# Side-chain swaps in a minibinder against a bacterial GAF domain-containing protein

The target was a bacterial GAF domain-containing protein.

Target sequence: MSKQAPTDPLPHIKKLAAAVRTPDQPIATFRALDAAMDAVIGHTYITVLLYHADLQEIERFYSSKLDAYPLSGRKDVPENEWTEKLLINQKCFIGYNANDIKKYFFDYELIHSLGCDAILNVPVVYDGVTIGTINLVHEEGWYEEGDTEIALTIASIAAPAFLQIAGG

Starting binder sequence: MDFDFDGLSPEELEERAEEAREEVREEVRSAPDLSDEDREALLALADSIQPDDLPPVYYSVYYMAQGMWGLI

Predicted complex (target, then binder):
Amino acid sequence: MSKQAPTDPLPHIKKLAAAVRTPDQPIATFRALDAAMDAVIGHTYITVLLYHADLQEIERFYSSKLDAYPLSGRKDVPENEWTEKLLINQKCFIGYNANDIKKYFFDYELIHSLGCDAILNVPVVYDGVTIGTINLVHEEGWYEEGDTEIALTIASIAAPAFLQIAGG
Amino acid sequence: MDFDFDGLSPEELEERAEEAREEVREEVRSAPDLSDEDREALLALADSIQPDDLPPVYYSVYYMAQGMWGLI
Repeated sequence: MSKQAPTDPLPHIKKLAAAVRTPDQPIATFRALDAAMDAVIGHTYITVLLYHADLQEIERFYSSKLDAYPLSGRKDVPENEWTEKLLINQKCFIGYNANDIKKYFFDYELIHSLGCDAILNVPVVYDGVTIGTINLVHEEGWYEEGDTEIALTIASIAAPAFLQIAGG
Repeated sequence: MDFDFDGLSPEELEERAEEAREEVREEVRSAPDLSDEDREALLALADSIQPDDLPPVYYSVYYMAQGMWGLI
């Protein structure tokens, strides 16, 4: 299956930027981020993680599927092609199908069981430093290279929420 | 556990769900590295398993009880 024609992102970007200005942070930003990513790109579910570059650790701070992806404390990240592209080179990663996912995600059976066989990982970057990731998951073939620029744009607007959690 | 549920009655599906709940409860109770708070949270999650949504929550609890937390 392929997704519908692209949605005009500007109204959704405006809503996200407005949410950044409201109280109840960081959750107000993460909820608006969820809505903006879904409207503009699409996801079956989304997770948001903080990345601690100095320790090579991640923490899940938001999940639209809390039963399968509950919030977590700090966990180590592997060193492989996926982390190099996403965390070091600060480029989106696209898993187009189940085989792509199996290559890097030990929990591919969990992902597949949610009806998903494609993934878009988006780095959140501020001042040249990767501070987190946003992970969109959907059916096979949903994500394409053309999604990456707008995904990075939306991610950047949400950066203040990540900085707040990191203490700064 | 085998997740082929085709042809099962509602009663049979609930029996399979209870088997899944018990399997992951055992994993959670026996896990050596969980905090009490994490153990309570995972047991609550295991109790939430329903036939409709069985594979995802079972996998999630099963992996986490083994200390295998996902990258996303």

All structures and binding effects described here were predicted by computation, and none was measured in a laboratory.

## Round 1: L45Q and P55A

The first round changed binder L45, which rested against target D67 from helix 2, and binder P55, which grazed target S113 from helix 3. Computed binding went up sharply, and the double variant became the parent, the design on which further swaps were made.

Q45 formed a hydrogen bond to the backbone of target D67, while A55 stayed marginal. Binder P56 lost its contact with target S113, as did binder W69 with target S72. An amide may suit an exposed loop backbone, but the gain could not be assigned to either swap alone.

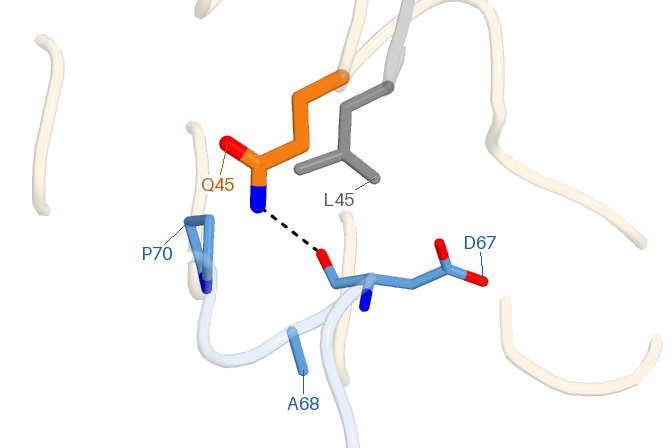
L45Q beside target D67, A68 and P70, with the old side chain in gray, the new one in orange and target residues in blue. Here and below, any dashes link polar atoms that lie close in one sampled model; some don't hold up in repeat predictions, and the text doesn't count them.

## Round 2: Y63H

Binder Y63, on helix 3, lay against F106 and D107 in a target loop. Histidine left computed binding essentially unchanged, and the parent kept its tyrosine. H63 met the same residues, which suggested that a smaller ring could cover this patch and that the tyrosine hydroxyl was dispensable.

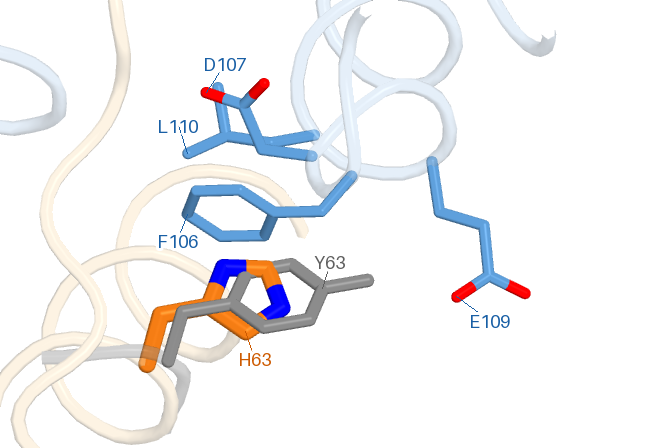
Y63H with target F106, D107, E109 and L110.

## Round 3: Y59L

One turn earlier on helix 3, binder Y59 leaned on a target helix at E109, L110 and S113. The swap to leucine was computed to be favorable and was carried forward.

L59 still touched target E109 and L110 but no longer reached S113. A compact aliphatic group probably fitted L110 and the nonpolar stem of E109 better than the bulky phenol had, even though its reach was shorter.

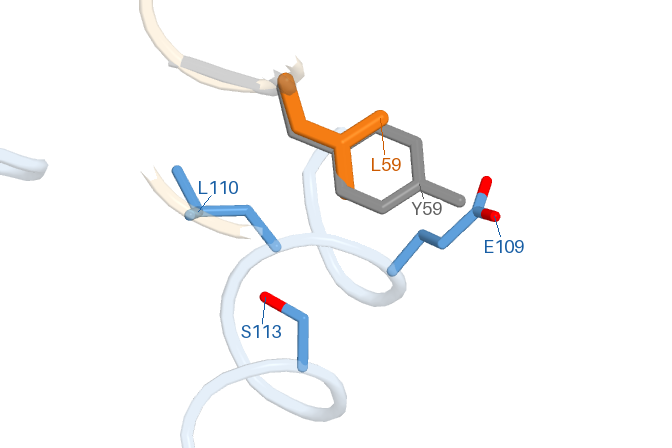
Y59L next to target E109, L110 and S113.

## Round 4: P56L

Binder P56 sat near the start of helix 3, in contact with target L114. With leucine there, the design was much less likely to bind, by the model, and the parent stood.

The variant could not be placed reliably on the target, so its contacts offered no explanation. Proline restricts the backbone and is often comfortable in the first turn of a helix, and its compact ring may have helped seat this end of the binder.

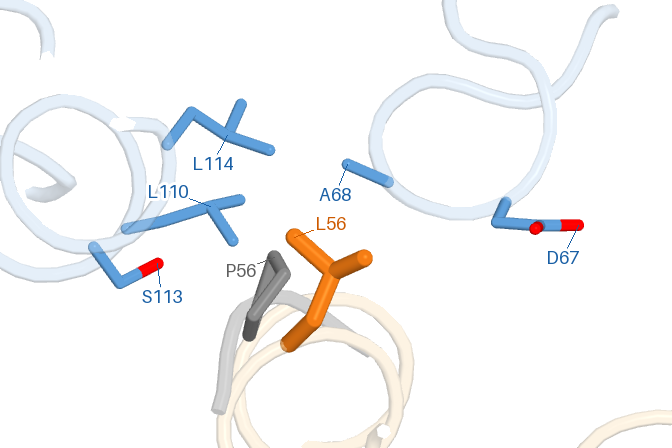
P56L among target D67, A68, L110, S113 and L114.

## Round 5: W69D

In the binder's C-terminal loop, W69 lay against target K75. Replacing it with aspartate was expected neither to help nor to hurt, and tryptophan stayed.

D69 kept the contact, formed salt bridges with target R60 and K75, and hydrogen-bonded to target S72. The backbone of binder G70 also bonded to R60 and K75, and binder P56 regained target S113. The cost of stripping water from charged groups, together with the loss of the indole surface, may have cancelled these additions.

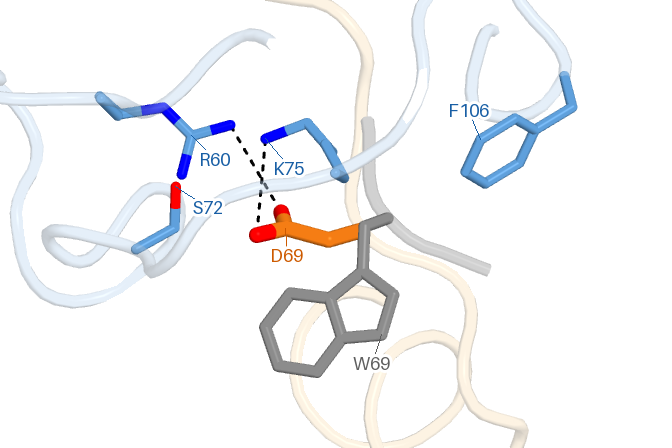
W69D with target R60, S72, K75 and F106.

## Round 6: D53N

Binder D53, in the loop before helix 3, held its negative charge close to that of target D67. Computed binding went up with asparagine, and this variant became the parent.

N53 hydrogen-bonded to target D67, and the backbone of binder I72 gained a hydrogen bond to target T47. Asparagine has nearly the shape of aspartate but is neutral and can donate a hydrogen bond, so the swap probably turned a repulsion into an attraction without needing more room.

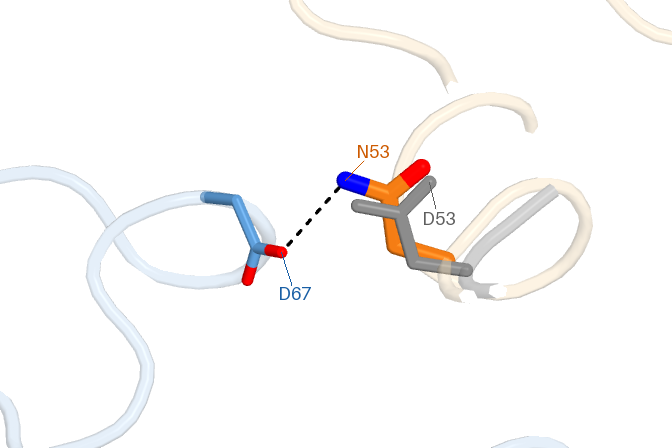
D53N beside target D67.

## Round 7: S48Q and P56Q

Binder S48, on helix 2, had no consistent contact with the target, whereas P56 now rested on target S113 and L114. Glutamine at both positions was computed to be unfavorable, and the pair was dropped.

Q48 only brushed target D67. Q56 kept target L114 and exchanged S113 for A68, and the bond from binder N53 to target D67 disappeared. Loss of the proline was a plausible cause, given round 4, although Q48 could have contributed.

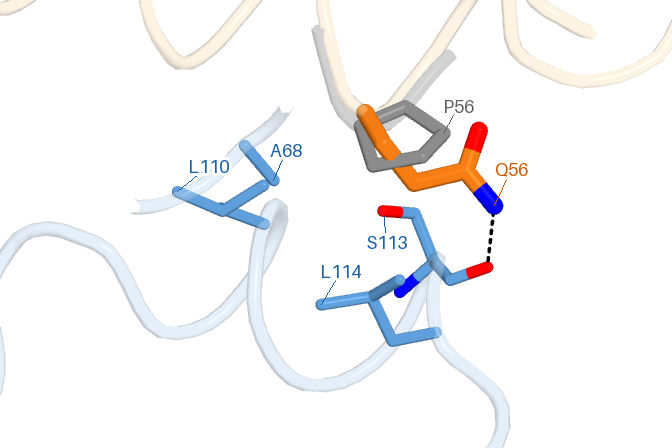
P56Q with target A68, L110, S113 and L114.

## Round 8: M64L

Binder M64 reached from helix 3 to target P70. The leucine variant was about as likely to bind as the parent, by the model, and was not adopted. L64 still covered P70, while binder Q45 lost its contact with that residue and binder W69 picked up target S72. Either nonpolar side chain seemed adequate against the proline ring.

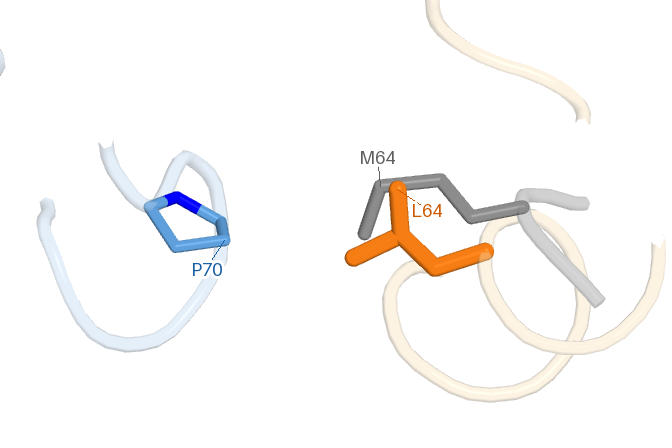
M64L next to target P70.

## Round 9: Q45L and G70P

Binder Q45 bonded to the backbone of target D67 and touched target P70, while binder G70, in the terminal loop, skimmed target I58, R60, F106 and D107. Together the swaps were computed to be neutral, and the parent was retained.

L45 lay against target D67 and P70 without the hydrogen bond. The binder's new proline met target Y69, F106 and D107, and its backbone bonded to target R60. Binder S60 gained target L110, but binder L71 lost target F105 and binder I72 lost its bond to target T47. Gains and losses may have balanced, or both swaps may have mattered little.

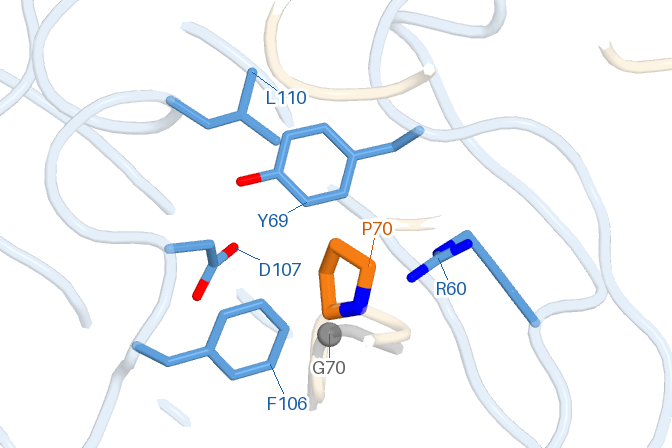
G70P among target R60, Y69, F106, D107 and L110.

## Round 10: L59R

Binder L59 sat against target E109 and L110. Arginine was expected to hurt binding badly, so leucine remained.

R59 touched the same residues and added a salt bridge to E109. Binder Q45, S60 and W69 gained contacts with target D67, L110 and R60, respectively, but the hydrogen bonds from binder N53 to target D67 and binder I72 to target T47 were lost. The ion pair apparently could not repay the cost of placing a long, charged group beside the nonpolar L110.

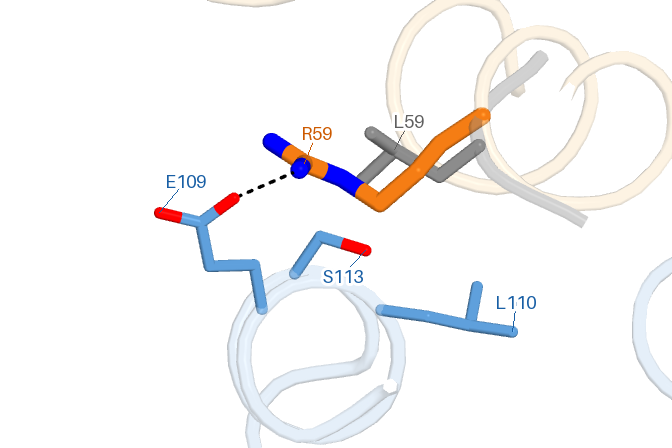
L59R with target E109, L110 and S113.

## Round 11: P56H and S60Y

On helix 3, binder P56 contacted target S113 and L114, and binder S60 nestled against target A68 and hydrogen-bonded to its backbone. Computed binding went down steeply with the double swap, which was discarded.

H56 met target D67, A68 and L114, and Y60 met target A68 and P70 without serine's hydrogen bond. Binder Q45 and N53 both lost their bonds to target D67, and Q45 also left P70. The larger rings may have wedged the binder away from this loop, though their separate effects were unresolved.

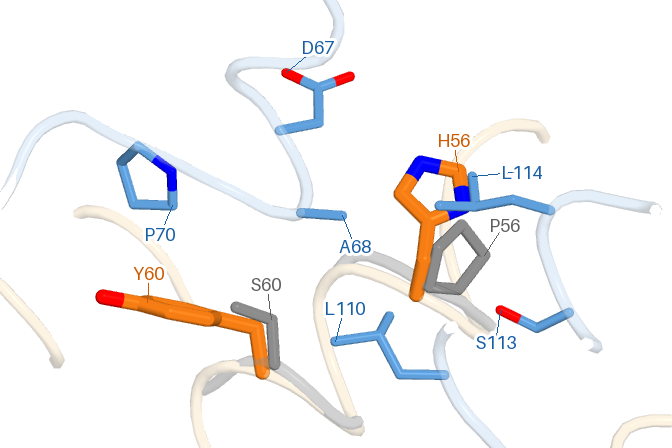
P56H and S60Y among target D67, A68, P70, L110, S113 and L114.

## Round 12: P56V

Binder P56, lying on target S113 and L114, was next exchanged for the similarly sized valine. This was computed to be strongly unfavorable, and the parent kept proline.

V56 held those contacts and added target A68. Binder S60 and W69 also gained contacts, but binder Q45 left target P70, and the hydrogen bonds from binder N53 and I72 to target D67 and T47, respectively, vanished. Since nonpolar bulk of similar size did not suffice, proline's ring shape or backbone constraint was probably what mattered.

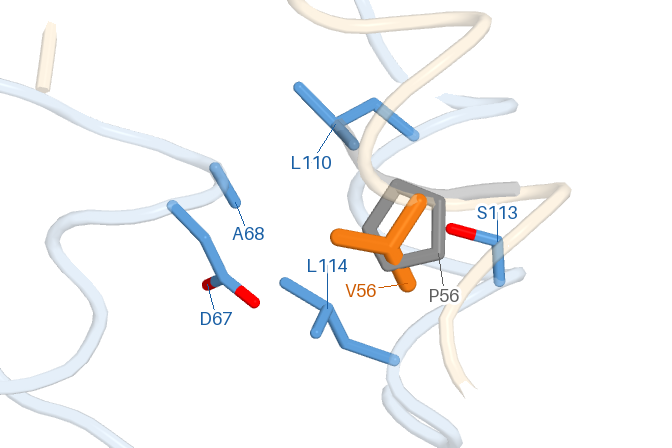
P56V with target D67, A68, L110, S113 and L114.

## Round 13: W69D in the N53 parent

Binder W69, still against target K75, was again replaced with aspartate, now in a parent carrying N53. Computed binding held roughly level, and the swap was not kept.

D69 again formed salt bridges with target R60 and K75. The backbone of binder G70 bonded to K75, while that of binder I72 lost target T47. As in round 5, charge pairing here seemed worth about as much as the tryptophan contact it replaced.

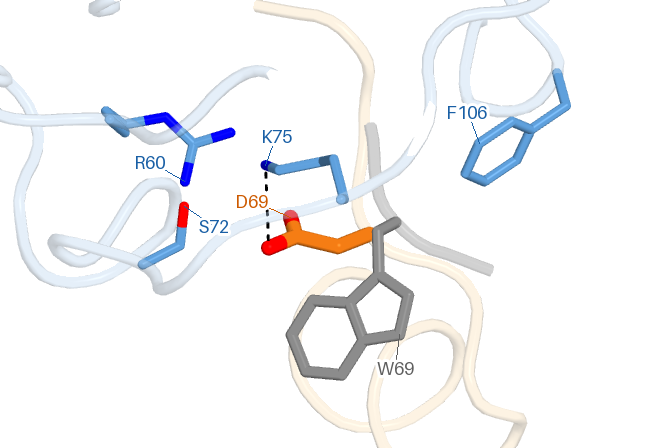
W69D beside target R60, S72, K75 and F106.

## Round 14: L71Y

Near the binder's C terminus, L71 occupied a nonpolar patch formed by target P78, W82 and F105. Tyrosine made no appreciable difference to predicted binding, so leucine stayed.

Y71 covered the same patch and extended to target F106, while binder I72 lost its bond to target T47. The site appeared to have room for an aromatic ring without rewarding it overall.

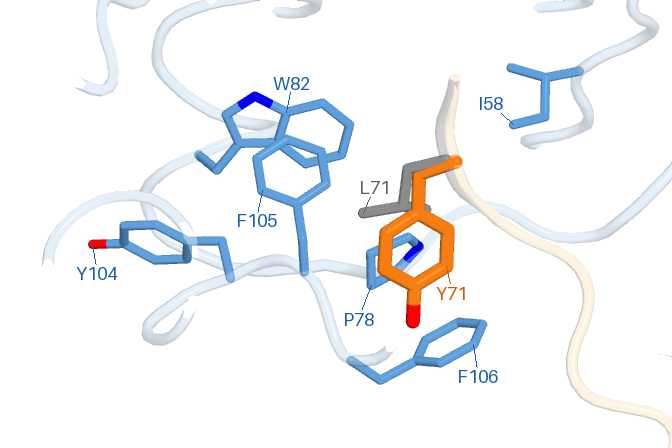
L71Y among target I58, P78, W82, Y104, F105 and F106.

## Round 15: Q45A

Binder Q45, which bonded to the backbone of target D67 and rested on target P70, was shortened to alanine. By the model, this variant was less likely to bind, and glutamine was retained.

A45 made no lasting contact with the target. This single swap suggested that the position needed a side chain long enough to reach the target loop. It did not separate the value of the hydrogen bond from that of packing, which leucine had also supplied.

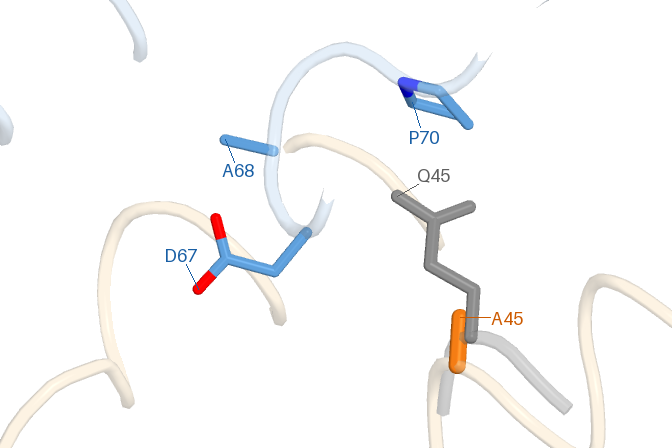
Q45A with target D67, A68 and P70.

## Round 16: M68L

Binder M68, in the loop after helix 3, lay on target F106. The change to leucine was computed to be neutral, and the parent was unchanged. L68 met the same ring, so the contact probably did not depend on methionine's sulfur or its unbranched shape.

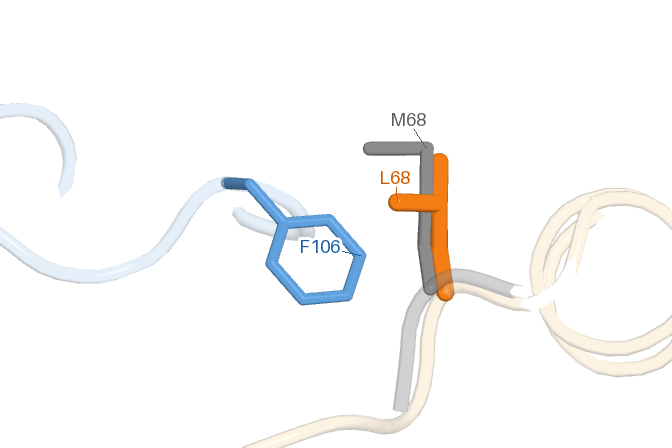
M68L beside target F106.

## Round 17: A65R and W69F

Binder A65, on helix 3, had no regular partner on the target, and binder W69 touched target K75. Arginine and phenylalanine together were expected to hurt greatly, and neither was carried forward.

R65 also lacked a regular partner, while F69 touched target S72 and K75, so the contacts did not explain the drop. Position 69 had tolerated aspartate, which cast some suspicion on the arginine, but neither swap was tested alone.

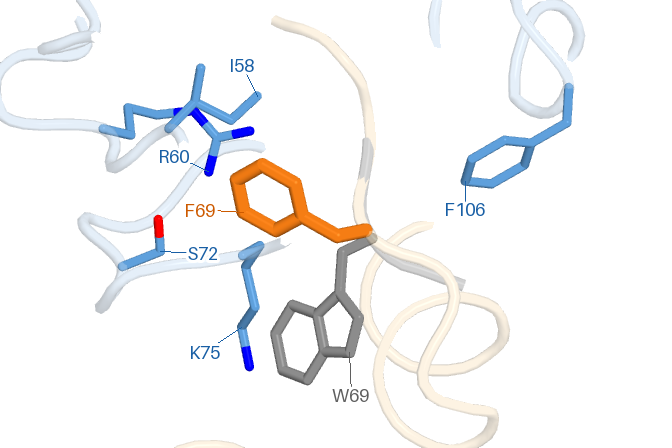
W69F with target I58, R60, S72, K75 and F106.

## Round 18: L59S

Binder L59, against target E109 and L110, was replaced with the small, polar serine. Computed binding went down by a wide margin, and leucine stayed in the parent.

S59 only grazed target L110. Binder N53 lost its bond to target D67, although binder W69 gained target S72. Serine probably left a nonpolar surface poorly covered. Taken with tyrosine and arginine, it pointed to a preference for a medium-sized hydrophobic side chain.

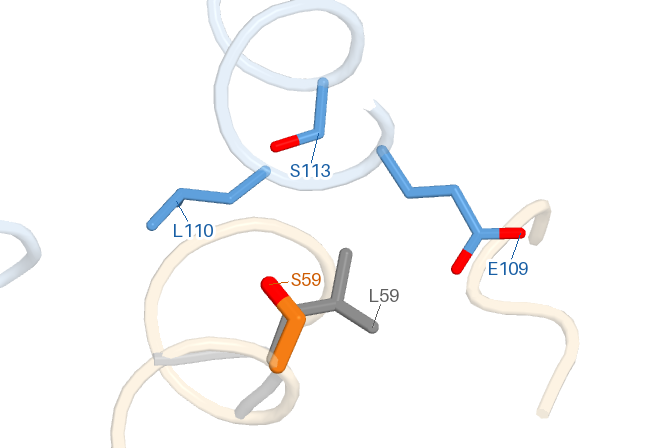
L59S next to target E109, L110 and S113.

## Round 19: Q66H and M68R

Binder Q66, late in helix 3, made no persistent target contact, and binder M68 rested on target F106. The two swaps left the design about equally likely to bind, by the model, and the parent stood.

H66 remained uninvolved, and R68 lay on F106. Arginine can present either its aliphatic stem or its flat cationic end to an aromatic ring, which may explain why it was accommodated here.

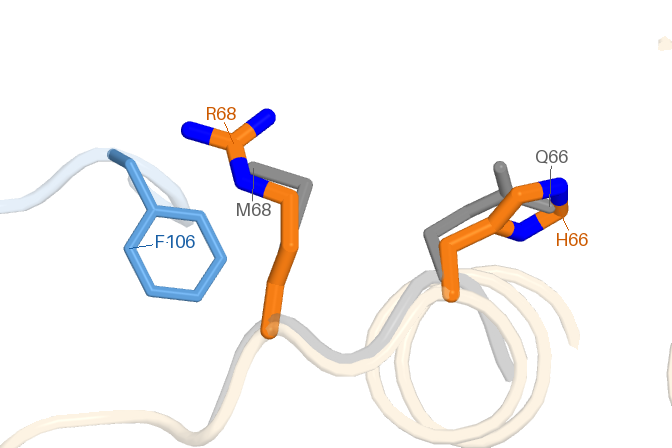
M68R and Q66H with target F106.

## What the predictions favor at this target

The best design was the parent established in round 6. It carried L45Q, D53N, P55A and Y59L and was far more likely to bind than the start, by the model, with a confidently predicted interface.

Final binder sequence: MDFDFDGLSPEELEERAEEAREEVREEVRSAPDLSDEDREALLAQADSIQPDNLAPVYLSVYYMAQGMWGLI

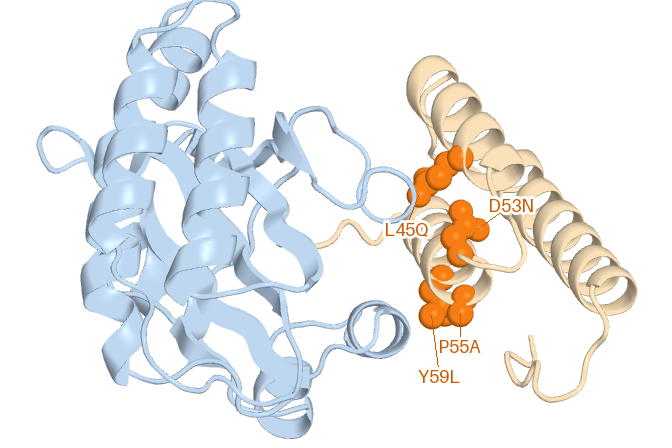
The whole final complex, with the target in pale blue, the binder in pale orange and side chains that differ from the start as orange spheres.

Against the target helix bearing E109, L110, S113 and L114, the predictions favored proline at binder position 56 and a medium-sized aliphatic residue, leucine, at 59. Every variant lacking P56 fared worse, as did those with arginine or serine at 59.

Along the target loop from D67 to P70, they favored a neutral hydrogen-bond donor over an acid at binder position 53, and a side chain with glutamine's reach at 45. Binder V57 and the small S60 also engaged this loop, though neither was varied alone. The contribution of A55 was likewise never isolated.

The rest of the interface was more permissive in the model. It accepted either ring tried at binder position 63, methionine or leucine at 64 and 68, tryptophan or aspartate at 69, and leucine or tyrosine at 71. Binder I72 lay against target Y69, I119 and N135 and bonded through its backbone to target T47 and R60, while binder D38 formed a salt bridge with target K75. Neither position was varied.

The predictions argued against combining bulky rings at binder positions 56 and 60, against pairing A65R with W69F, and against judging a swap by the salt bridges it added. They favored a close nonpolar fit on the target helix and uncharged polar partners for the loop at target D67.